# Self-Test: A Nanobody Against a LytTR Family Regulator

The target is a LytTR family transcriptional regulator from Rhodocytophaga rosea; the sequence shown may be one domain of it.

Target sequence: MLCLYSEEKETFVLTHDNKTYLIDLSLDKLAEQLPASLFFRANRKFIVAATIVNSMQADTYGKLLVHLKAHPKLPPNLTISRDKAPAFRQWLKR

Starting design, a nanobody (VHH), each chain numbered sequentially as shown: DVQLVESGGGLVQPGGSLRLSCAASGRTISTDSVGWFRQAPGKAREFVVAITRSGRTYDAVSLEGRFTISRDNAKNTVYLQINSLRPEDTAVYYCASTTIYLSSGLEIEELYFYWGQGTLVTVSS

Computed backbone of the complex, before any changes:
């Protein structure tokens, strides 16, 4: 599982075989149920596995710009808020 | 740490039956969905059957109901009963569990986070 994302009020799972699956659970419910060691709720639209993170850099406001592995269904990067940035860094360190 | 250990595999004749066990340690699996997958030589791993935390079961349609899953929460163990065994059932059978409450998608192996090492079932005359 590479990531889970919300699109048009539906939740999708992107898997390692580059397939997408519709899941009848919200990202909020999934964030409660997924193993926190394996997944991070990056923002309202995405929950990510560490394996899709290529790199990250902080901006001057303390947000993290996270570069993702190239995939047609994924944006090239995500922004993680200042409030979540310390947790994201700690999660990646493991 | 979470560990799933399959047992009960072996050599059986066509038409026979076999019961596999999946014993869990490190977490109580009564709150998990548990699935059985199998991998035949030279083939991709495929879904066999799953049981949800509520006790509902889902099986692969192609297996024609020959595979029955059950759960014994007191023993933290899940079972796979295989009936009317055929040579094409020869495979390594894996137990897996997920913490997600799913009403669908239980056949998707990437939704399972804990996996056993597998137990070999060989069906030959």
């Amino acid at each position: 599982m590479l990531c889970l994302y919300s699109e048009e009020k539906e939740t999708f799972v992107l898997t390692h075989d580059n397939k997408t699956y519709l899941i009848d659970l919200s990202l909020d419910k999934l964030a409660e149920q997924l193993p926190a060691s394996l997944f991070f709720r990056a923002n309202r639209k995405f929950i990510v596995a560490a394996t899709i993170v290529n790199s990250m850099q902080a901006d001057t406001y303390g947000k993290l710009l996270v570069h993702l592995k190239a995939h047609p269904k994924l944006p090239p990067n995500l922004t993680i808020s200042r409030d979540k940035a310390p947790a994201f860094r700690q999660w990646l360190k493991r | 740490d979470v560990q799933l250990v399959e047992s009960g595999g072996g050599l059986v004749q066509p038409g026979g039956s076999l019961r596999l066990s999946c014993a869990a340690s490190g977490r109580t699996i009564s709150t998990d969905s548990v699935g059985w997958f199998r991998q035949a030589p030279g083939k991709a791993r495929e879904f066999v059957v799953a049981i949800t935390r509520s006790g509902r079961t889902y099986d692969a349609v192609s297996l024609e109901g020959r595979f029955t899953i059950s759960r014994d929460n007191a023993k933290n163990t899940v079972y796979l009963q295989i009936n009317s065994l055929r040579p094409e059932d020869t495979a390594v059978y894996y137990c897996a569990s997920t913490t997600i409450y799913l009403s669908s998608g239980l056949e998707i192996e990437e939704l399972y986070f804990y996996w056993g090492q597998g137990t070999l079932v060989t069906v030959s005359s």

The structures and outcomes here are all computed, and no experiment has yet tested any of them.

## CDR3 beside Q33, H16 and the target's F39

Does Y101W/E110N improve predicted complementarity at the interface with the target? The reference, for now the starting design, has both residues in CDR3. The backbone of binder Y101 hydrogen-bonds to target Q33. The side chain of binder E110 hydrogen-bonds to H16 and to the backbones of M1 and H16, and packs against T15 and H16, but its negative charge lies close to another, target D17.

Result: No, predicted binding is essentially unchanged, and the reference stays. W101 keeps the backbone bond and adds packing on Q33. N110 now hydrogen-bonds to T15, H16 and D17 and still packs on T15. A neutral but polar side chain can probably replace the acid's lost bonds with new ones.

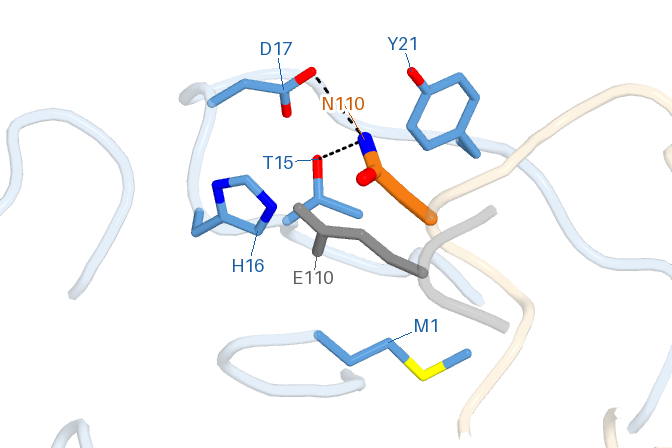
Close-up of E110N, with the old side chain in gray, the new one in orange and target residues M1, T15, H16, D17 and Y21 in blue. These views use one predicted model apiece and draw its polar contacts as dashes; the text goes by what most predictions agree on, which may be fewer bonds.

Is predicted binding lost with L102S/S103H/E110R/F113Y? In the reference, binder L102 packs on target I23, and S103 only grazes D24. E110 makes its bonds around M1 and H16. Binder F113 sits among the apolar residues M1, L34, P35, L38 and F39.

Result: Yes, predicted binding falls sharply, and the reference stays. The model gives no dependable placement for the new side chains, so their contacts can't be read. S102 offers little apolar surface to I23, which may contribute, but four mutations arrive together and their shares can't be separated.

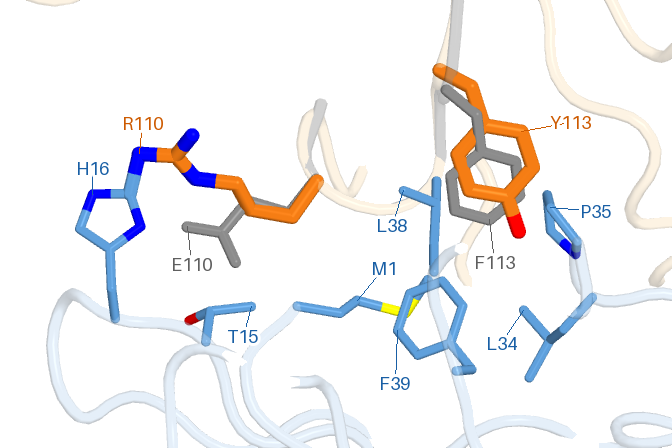
Close-up of F113Y and E110R, with target residues M1, T15, H16, L34, P35, L38 and F39.

Does L102F/F113T improve predicted binding, or is it a liability? The first mutation enlarges the apolar residue that rests on target I23. The second replaces the aromatic ring that packs against M1, L34, P35, L38 and F39.

Result: It's a liability; predicted binding worsens, and the reference is kept. The modelled pose is too uncertain to show what replaces the old contacts. T113 is smaller and more polar than phenylalanine, so it probably covers less of this apolar surface. How much L102F adds to the loss is unknown.

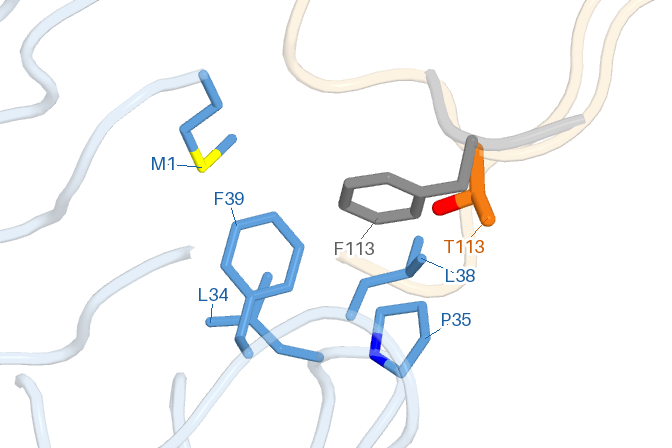
Close-up of F113T, laid onto the earlier design's pose, with target residues M1, L34, P35, L38 and F39.

## CDR3 beside M1, V13 and Y21

Assess whether the L111G/Y114H variant is likely to gain or lose affinity for the target. Binder L111, late in CDR3, packs on target M1 and V13. Its neighbor Y114 makes only marginal contact with P35.

Result: Likely to lose affinity, and by a wide margin in the prediction; the reference stands. No reliable new contacts emerge. Glycine has no side chain to cover M1 and V13, a plausible source of the loss, though Y114H is present too and may share in it.

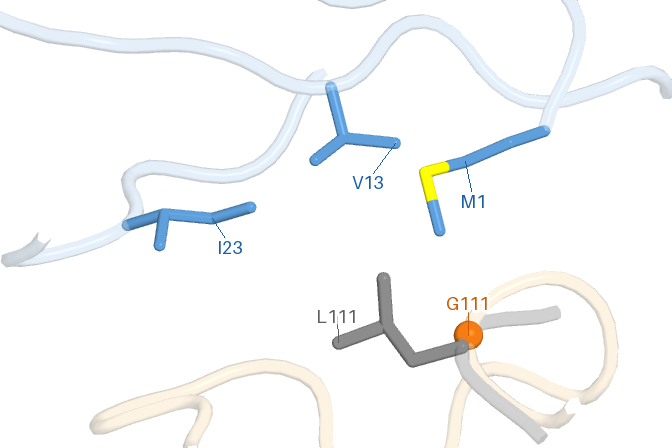
Close-up of L111G, with target residues M1, V13 and I23.

Should I108S/L111I go into the affinity-maturation round? Binder I108 packs on the ring of target Y21, while L111 covers M1 and V13. One mutation brings in a small polar residue; the other exchanges one apolar side chain for another of the same size but different shape.

Result: No; it seems to undermine predicted binding, and the reference doesn't change. The new side chains can't be placed with confidence. S108 has less apolar surface to set against Y21, which may explain part of the decline. Whether I111 also costs something can't be told from this pair.

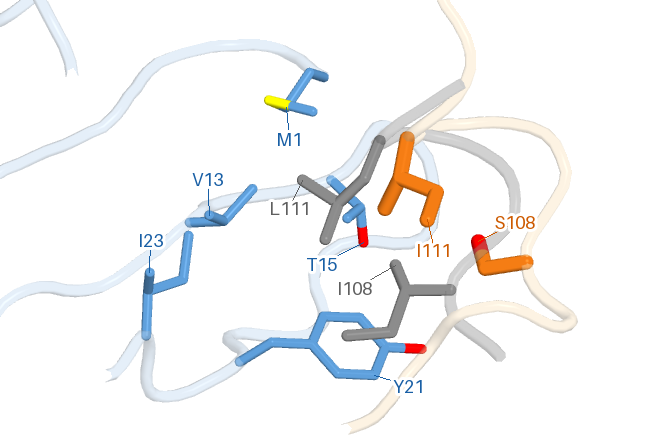
Close-up of L111I and I108S, with target residues M1, V13, T15, Y21 and I23.

## CDR3 beside Q33 and D24

Does T99I improve predicted complementarity at the interface with the target? Binder T99, near the start of CDR3, uses its side chain to hydrogen-bond to the backbone of target Q33. This is the only mutation in the variant.

Result: No, predicted binding worsens, and the reference remains. The pose of the variant is not trustworthy enough to list contacts. Even so, isoleucine has no polar group in its side chain, so it can't make the bond that T99 makes. That is the likeliest reason, and no second mutation confuses the reading.

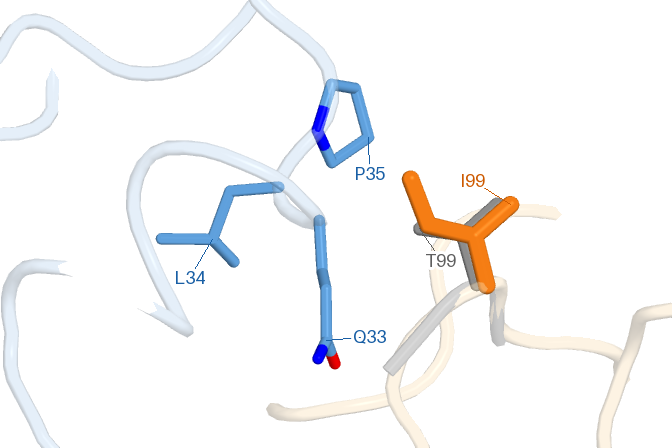
Close-up of T99I, laid onto the earlier design's pose, with target residues Q33, L34 and P35.

Is predicted binding lost with S103Q/L111G? Binder S103 lies at the edge of the interface, just reaching target D24. L111 packs on M1 and V13.

Result: Yes, predicted binding declines steeply, and the reference holds its place. The model is unsure where the changed residues sit. Losing the leucine side chain again removes apolar cover from M1 and V13, which probably matters. Still, L111G has a partner mutation here as it did beside Y114H, so neither variant isolates it.

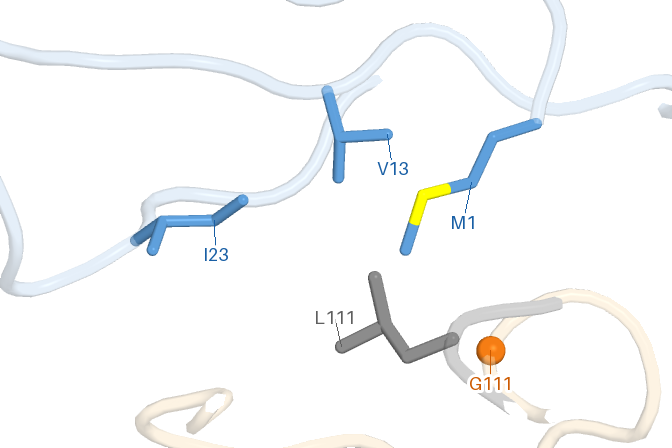
Close-up of L111G, with target residues M1, V13 and I23.

## Both ends of the late CDR3 stretch

Does E110F/F113I improve predicted binding, or is it a liability? Binder E110 is the hydrogen-bonding residue beside target M1, T15 and H16. F113 is the aromatic residue packed among M1, L34, P35, L38 and F39.

Result: It's a liability; predicted binding gets worse, and the reference is retained. No settled pose shows the new contacts. F110 can't form side-chain hydrogen bonds as the acid does, a likely cost next to H16. I113 stays apolar but loses the ring, and its share is not separable.

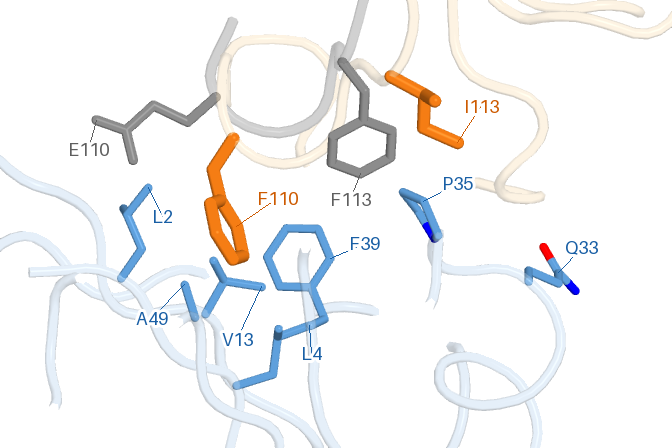
Close-up of E110F and F113I, with target residues L2, L4, V13, Q33, P35, F39 and A49.

Assess whether the S103I variant is likely to gain or lose affinity for the target. In the reference, binder S103 makes only slight contact with target D24, an acidic residue. The mutation stands alone and swaps a small polar side chain for a larger apolar one.

Result: Likely to lose affinity, according to the prediction, so the reference is unchanged. The variant's contacts remain unresolved. An apolar side chain is a poor partner for a charged aspartate, which may be the cause. The slight contact made by S103 doesn't fully account for the loss.

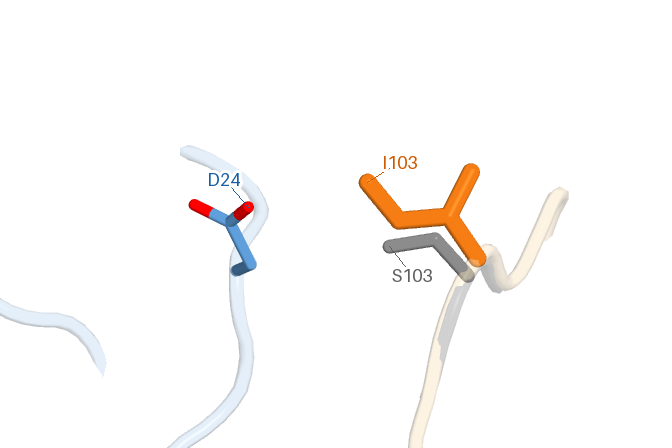
Close-up of S103I, with target residue D24.

Should L111N/F113L go into the affinity-maturation round? Both binder residues serve apolar parts of the target: L111 covers M1 and V13, and F113 covers M1, L34, P35, L38 and F39.

Result: No; it seems to undermine predicted binding badly, and the reference stays. The modelled interface is too uncertain to describe. N111 puts a polar group where M1 and V13 offer apolar surface, a probable mismatch. L113 is still apolar but not aromatic; what it contributes is unclear.

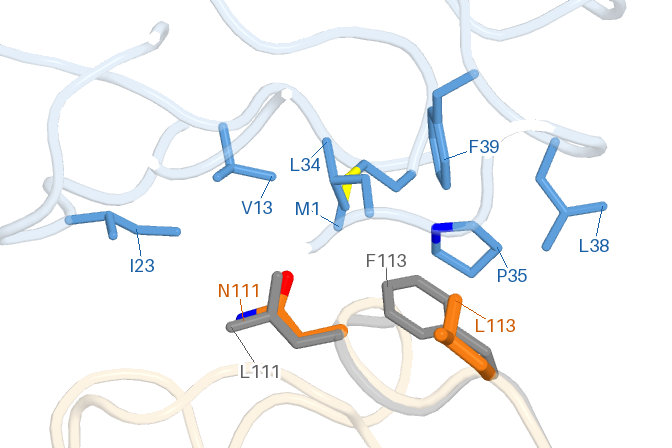
Close-up of F113L and L111N, laid onto the earlier design's pose, with target residues M1, V13, I23, L34, P35, L38 and F39.

Does I108W/E110Q improve predicted complementarity at the interface with the target? Binder I108 packs on target Y21. E110 hydrogen-bonds around M1 and H16, with D17's like charge nearby. The variant pairs a much larger aromatic residue with a neutral relative of glutamate.

Result: No, predicted binding worsens, and the reference is not replaced. The new contacts can't be established. W108 may be too bulky for the space isoleucine fills beside Y21. Q110 removes the charge but remains polar, and this pairing can't say whether it helps or hurts.

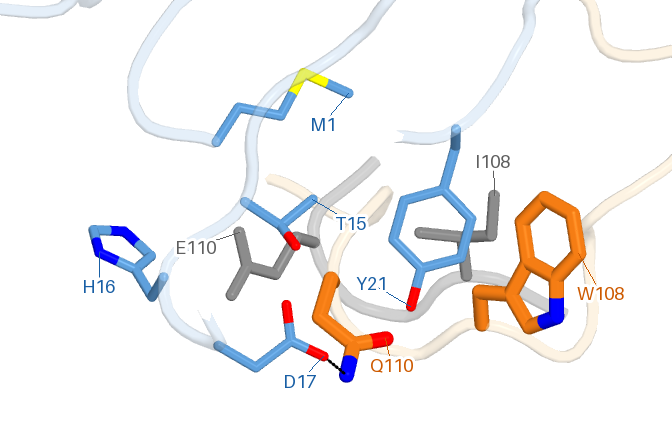
Close-up of E110Q and I108W, with target residues M1, T15, H16, D17 and Y21.

Is predicted binding lost with L102Y/E110T? Binder L102 rests on target I23, and E110 makes its hydrogen bonds to H16 and to the backbones of M1 and H16.

Result: Yes, predicted binding declines, and the reference carries on. Neither new side chain has a dependable position. T110 is shorter than glutamate and uncharged, so it may not reach the same partners. Y102 brings a larger, partly polar side chain to I23, and its effect is tangled with the other.

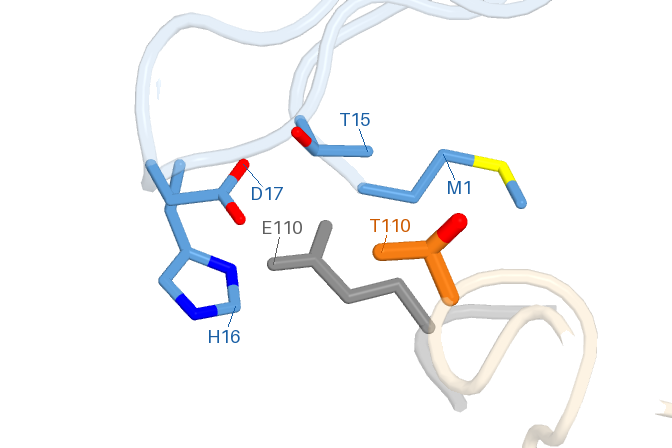
Close-up of E110T, with target residues M1, T15, H16 and D17.

## CDR3 beside L30, Q33 and L34

Does I100V improve predicted binding, or is it a liability? Binder I100 packs on two leucines of the target, L30 and L34. Valine is slightly smaller and equally apolar.

Result: Neither; it's neutral in the prediction, and the reference stays. V100 packs on L30, Q33 and L34. Elsewhere, binder S103 gains a hydrogen bond to D24, while L111 loses its packing on V13. Valine is probably still large enough to cover the leucines, and the two distant changes may offset each other.

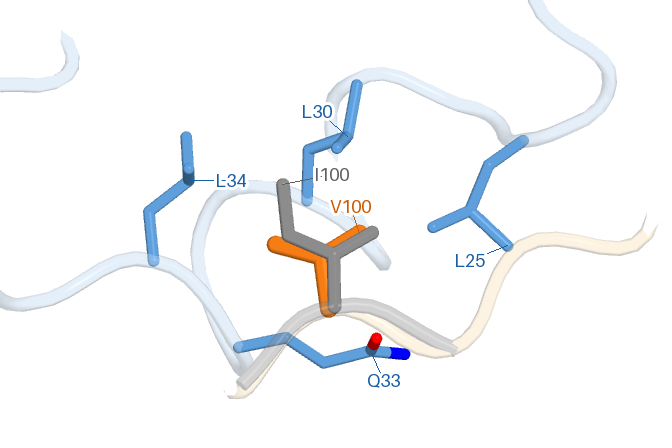
Close-up of I100V, with target residues L25, L30, Q33 and L34.

Assess whether the T31S/Y101S variant is likely to gain or lose affinity for the target. Binder T31, in CDR1, has no lasting contact with the target. Y101 hydrogen-bonds to target Q33 through its backbone, with no listed contact from its ring.

Result: Likely to gain affinity; the prediction is better, and this variant becomes the reference. S101 keeps the backbone bond and adds a side-chain hydrogen bond to Q33. A small hydroxyl-bearing residue seems to suit this polar neighbor. S31 still touches nothing, though the two mutations are never tested apart.

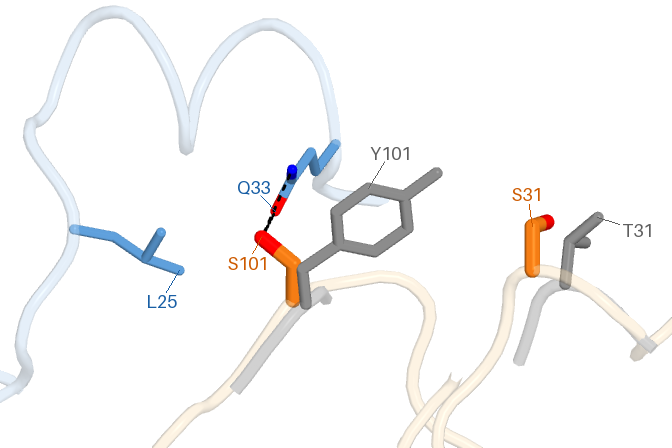
Close-up of Y101S and T31S, with target residues L25 and Q33.

Should R53L/I100Y/L102A/F113I go into the affinity-maturation round? In the new reference, binder R53 of CDR2 just reaches target Q33, and I100 packs on L30, Q33 and L34. L102 now has only a faint contact with L25. F113 keeps its place among M1, L34, P35, L38 and F39.

Result: No; it seems to undermine predicted binding severely, and the reference stays as it is. The pose is unreliable. Tyrosine at 100 is larger and more polar than isoleucine, a possible misfit beside L30 and L34, but four mutations share the loss.

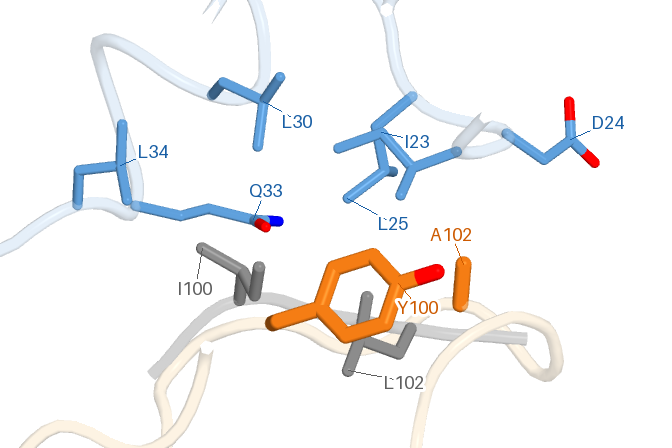
Close-up of I100Y and L102A, laid onto the earlier design's pose, with target residues I23, D24, L25, L30, Q33 and L34.

## The middle of CDR3, beside Y21 and I23

Does G105L improve predicted complementarity at the interface with the target? Binder G105 has no steady contact with the target. The mutation, made alone, gives this position an apolar side chain.

Result: Yes, predicted binding improves, and the variant becomes the reference. L105 packs on target Y21 and I23, and binder L102 packs on I23 as well. New apolar contact is the likely reason, and with a single mutation the gain can be assigned to it.

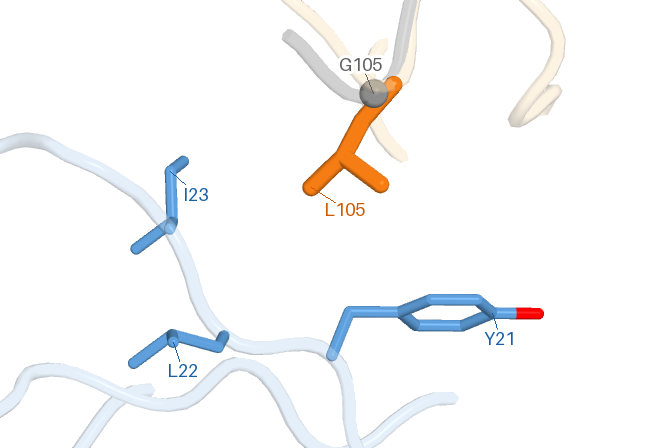
Close-up of G105L, with target residues Y21, L22 and I23.

Is predicted binding lost with R56K/I100L/S103T/E110D? Binder R56, in CDR2, has no steady contact. I100 packs on target L30, Q33 and L34, and S103 only brushes D24. E110 keeps its hydrogen bonds to H16 and to the backbones of M1 and H16, packs on M1, T15 and H16, and still lies near D17's like charge.

Result: No, it's gained; the prediction is better, and all four mutations carry forward. T103 hydrogen-bonds to D24. L100 preserves the old packing, and D110 preserves the bonds and packing of glutamate without the listed charge clash. K56 touches nothing. The extra bond and the eased repulsion may both help, but nothing here separates them.

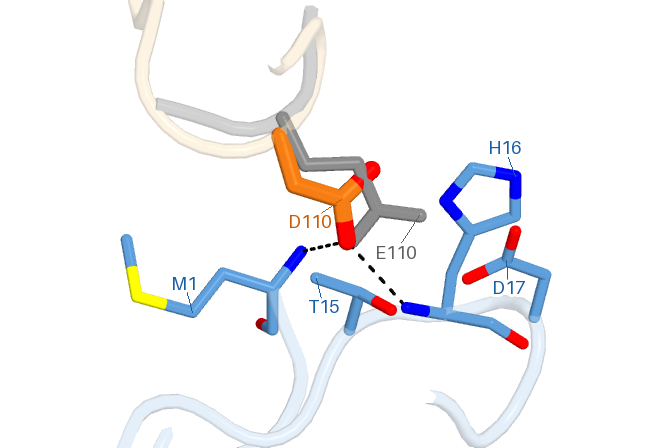
Close-up of E110D, with target residues M1, T15, H16 and D17.

## CDR1 and CDR2

Does S30G/Y58H improve predicted binding, or is it a liability? Binder S30 belongs to CDR1 and Y58 to CDR2. Neither has a steady contact with the target in the reference.

Result: Neither; it's neutral in the prediction, and the reference stays. G30 and H58 make no steady contact either, which fits the absence of a clear effect.

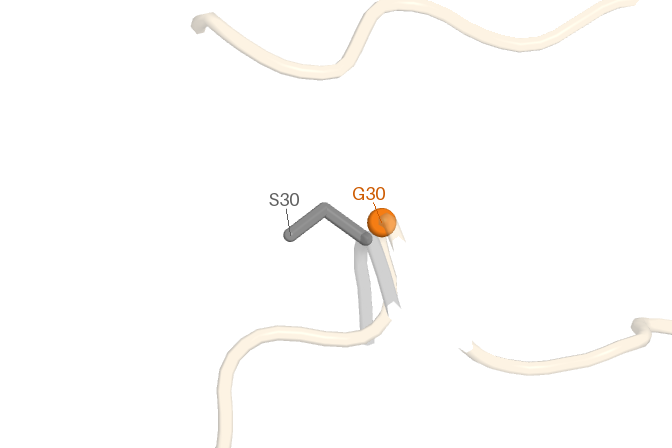
Close-up of S30G, where no target residue is close enough to be drawn.

## The whole interface

The overall best is the variant carrying R56K/I100L/S103T/E110D on top of T31S/Y101S and G105L. It is predicted to be far better than the starting design, with a confident modelled interface.

Final design: DVQLVESGGGLVQPGGSLRLSCAASGRTISSDSVGWFRQAPGKAREFVVAITRSGKTYDAVSLEGRFTISRDNAKNTVYLQINSLRPEDTAVYYCASTTLSLTSLLEIEDLYFYWGQGTLVTVSS

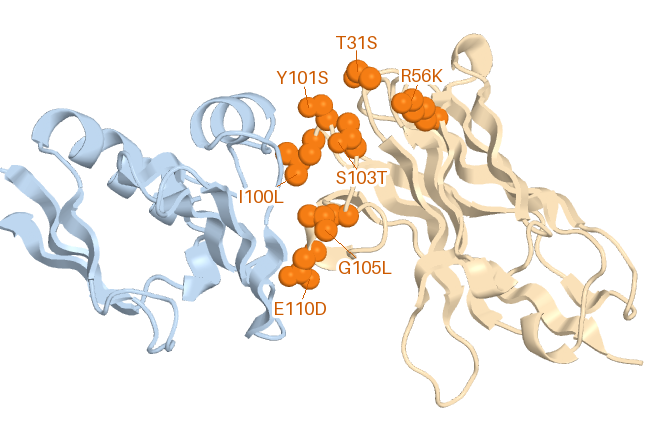
The whole final complex, with the target in pale blue, the binder in pale orange and the side chains that differ from the start as orange spheres.

## What this target wants from a binder

The predictions favor a CDR3 that does nearly all the work, alternating apolar packing with a few well-placed polar groups.

At the Q33 end, they favor a hydroxyl-bearing side chain at binder position 99; T99I, tested alone, is worse. Position 100 suits a mid-sized aliphatic residue against L30 and L34: valine holds, leucine sits in a better variant, and tyrosine appears only in a poor combination. Position 101 tolerates tryptophan, while serine adds a bond to Q33.

In the middle, leucine at 105 has the clearest support, since it improves the prediction alone by packing on Y21 and I23. Leucine at 102 and isoleucine at 108 also serve this apolar patch. Their replacements all fall in worse variants, though always with other mutations. Beside D24, position 103 favors a small hydroxyl-bearing residue. Isoleucine alone is worse there, and histidine and glutamine appear only in much worse combinations.

At the far end, position 110 favors a short polar side chain near M1, T15 and H16. Aspartate sits in the best design and asparagine roughly holds, while arginine, phenylalanine, glutamine and threonine occur only in losing combinations. Leucine at 111 and phenylalanine at 113 look best left alone. Every replacement tried at either position belongs to a worse variant, even the apolar ones, but none is tested by itself.

The predictions therefore advise against trimming or adding polarity to the apolar contacts, and against apolar side chains where T99 and S103 meet Q33 and D24. The changes tried at positions 30, 31, 56 and 58 leave them without steady target contact, so they offer little evidence either way.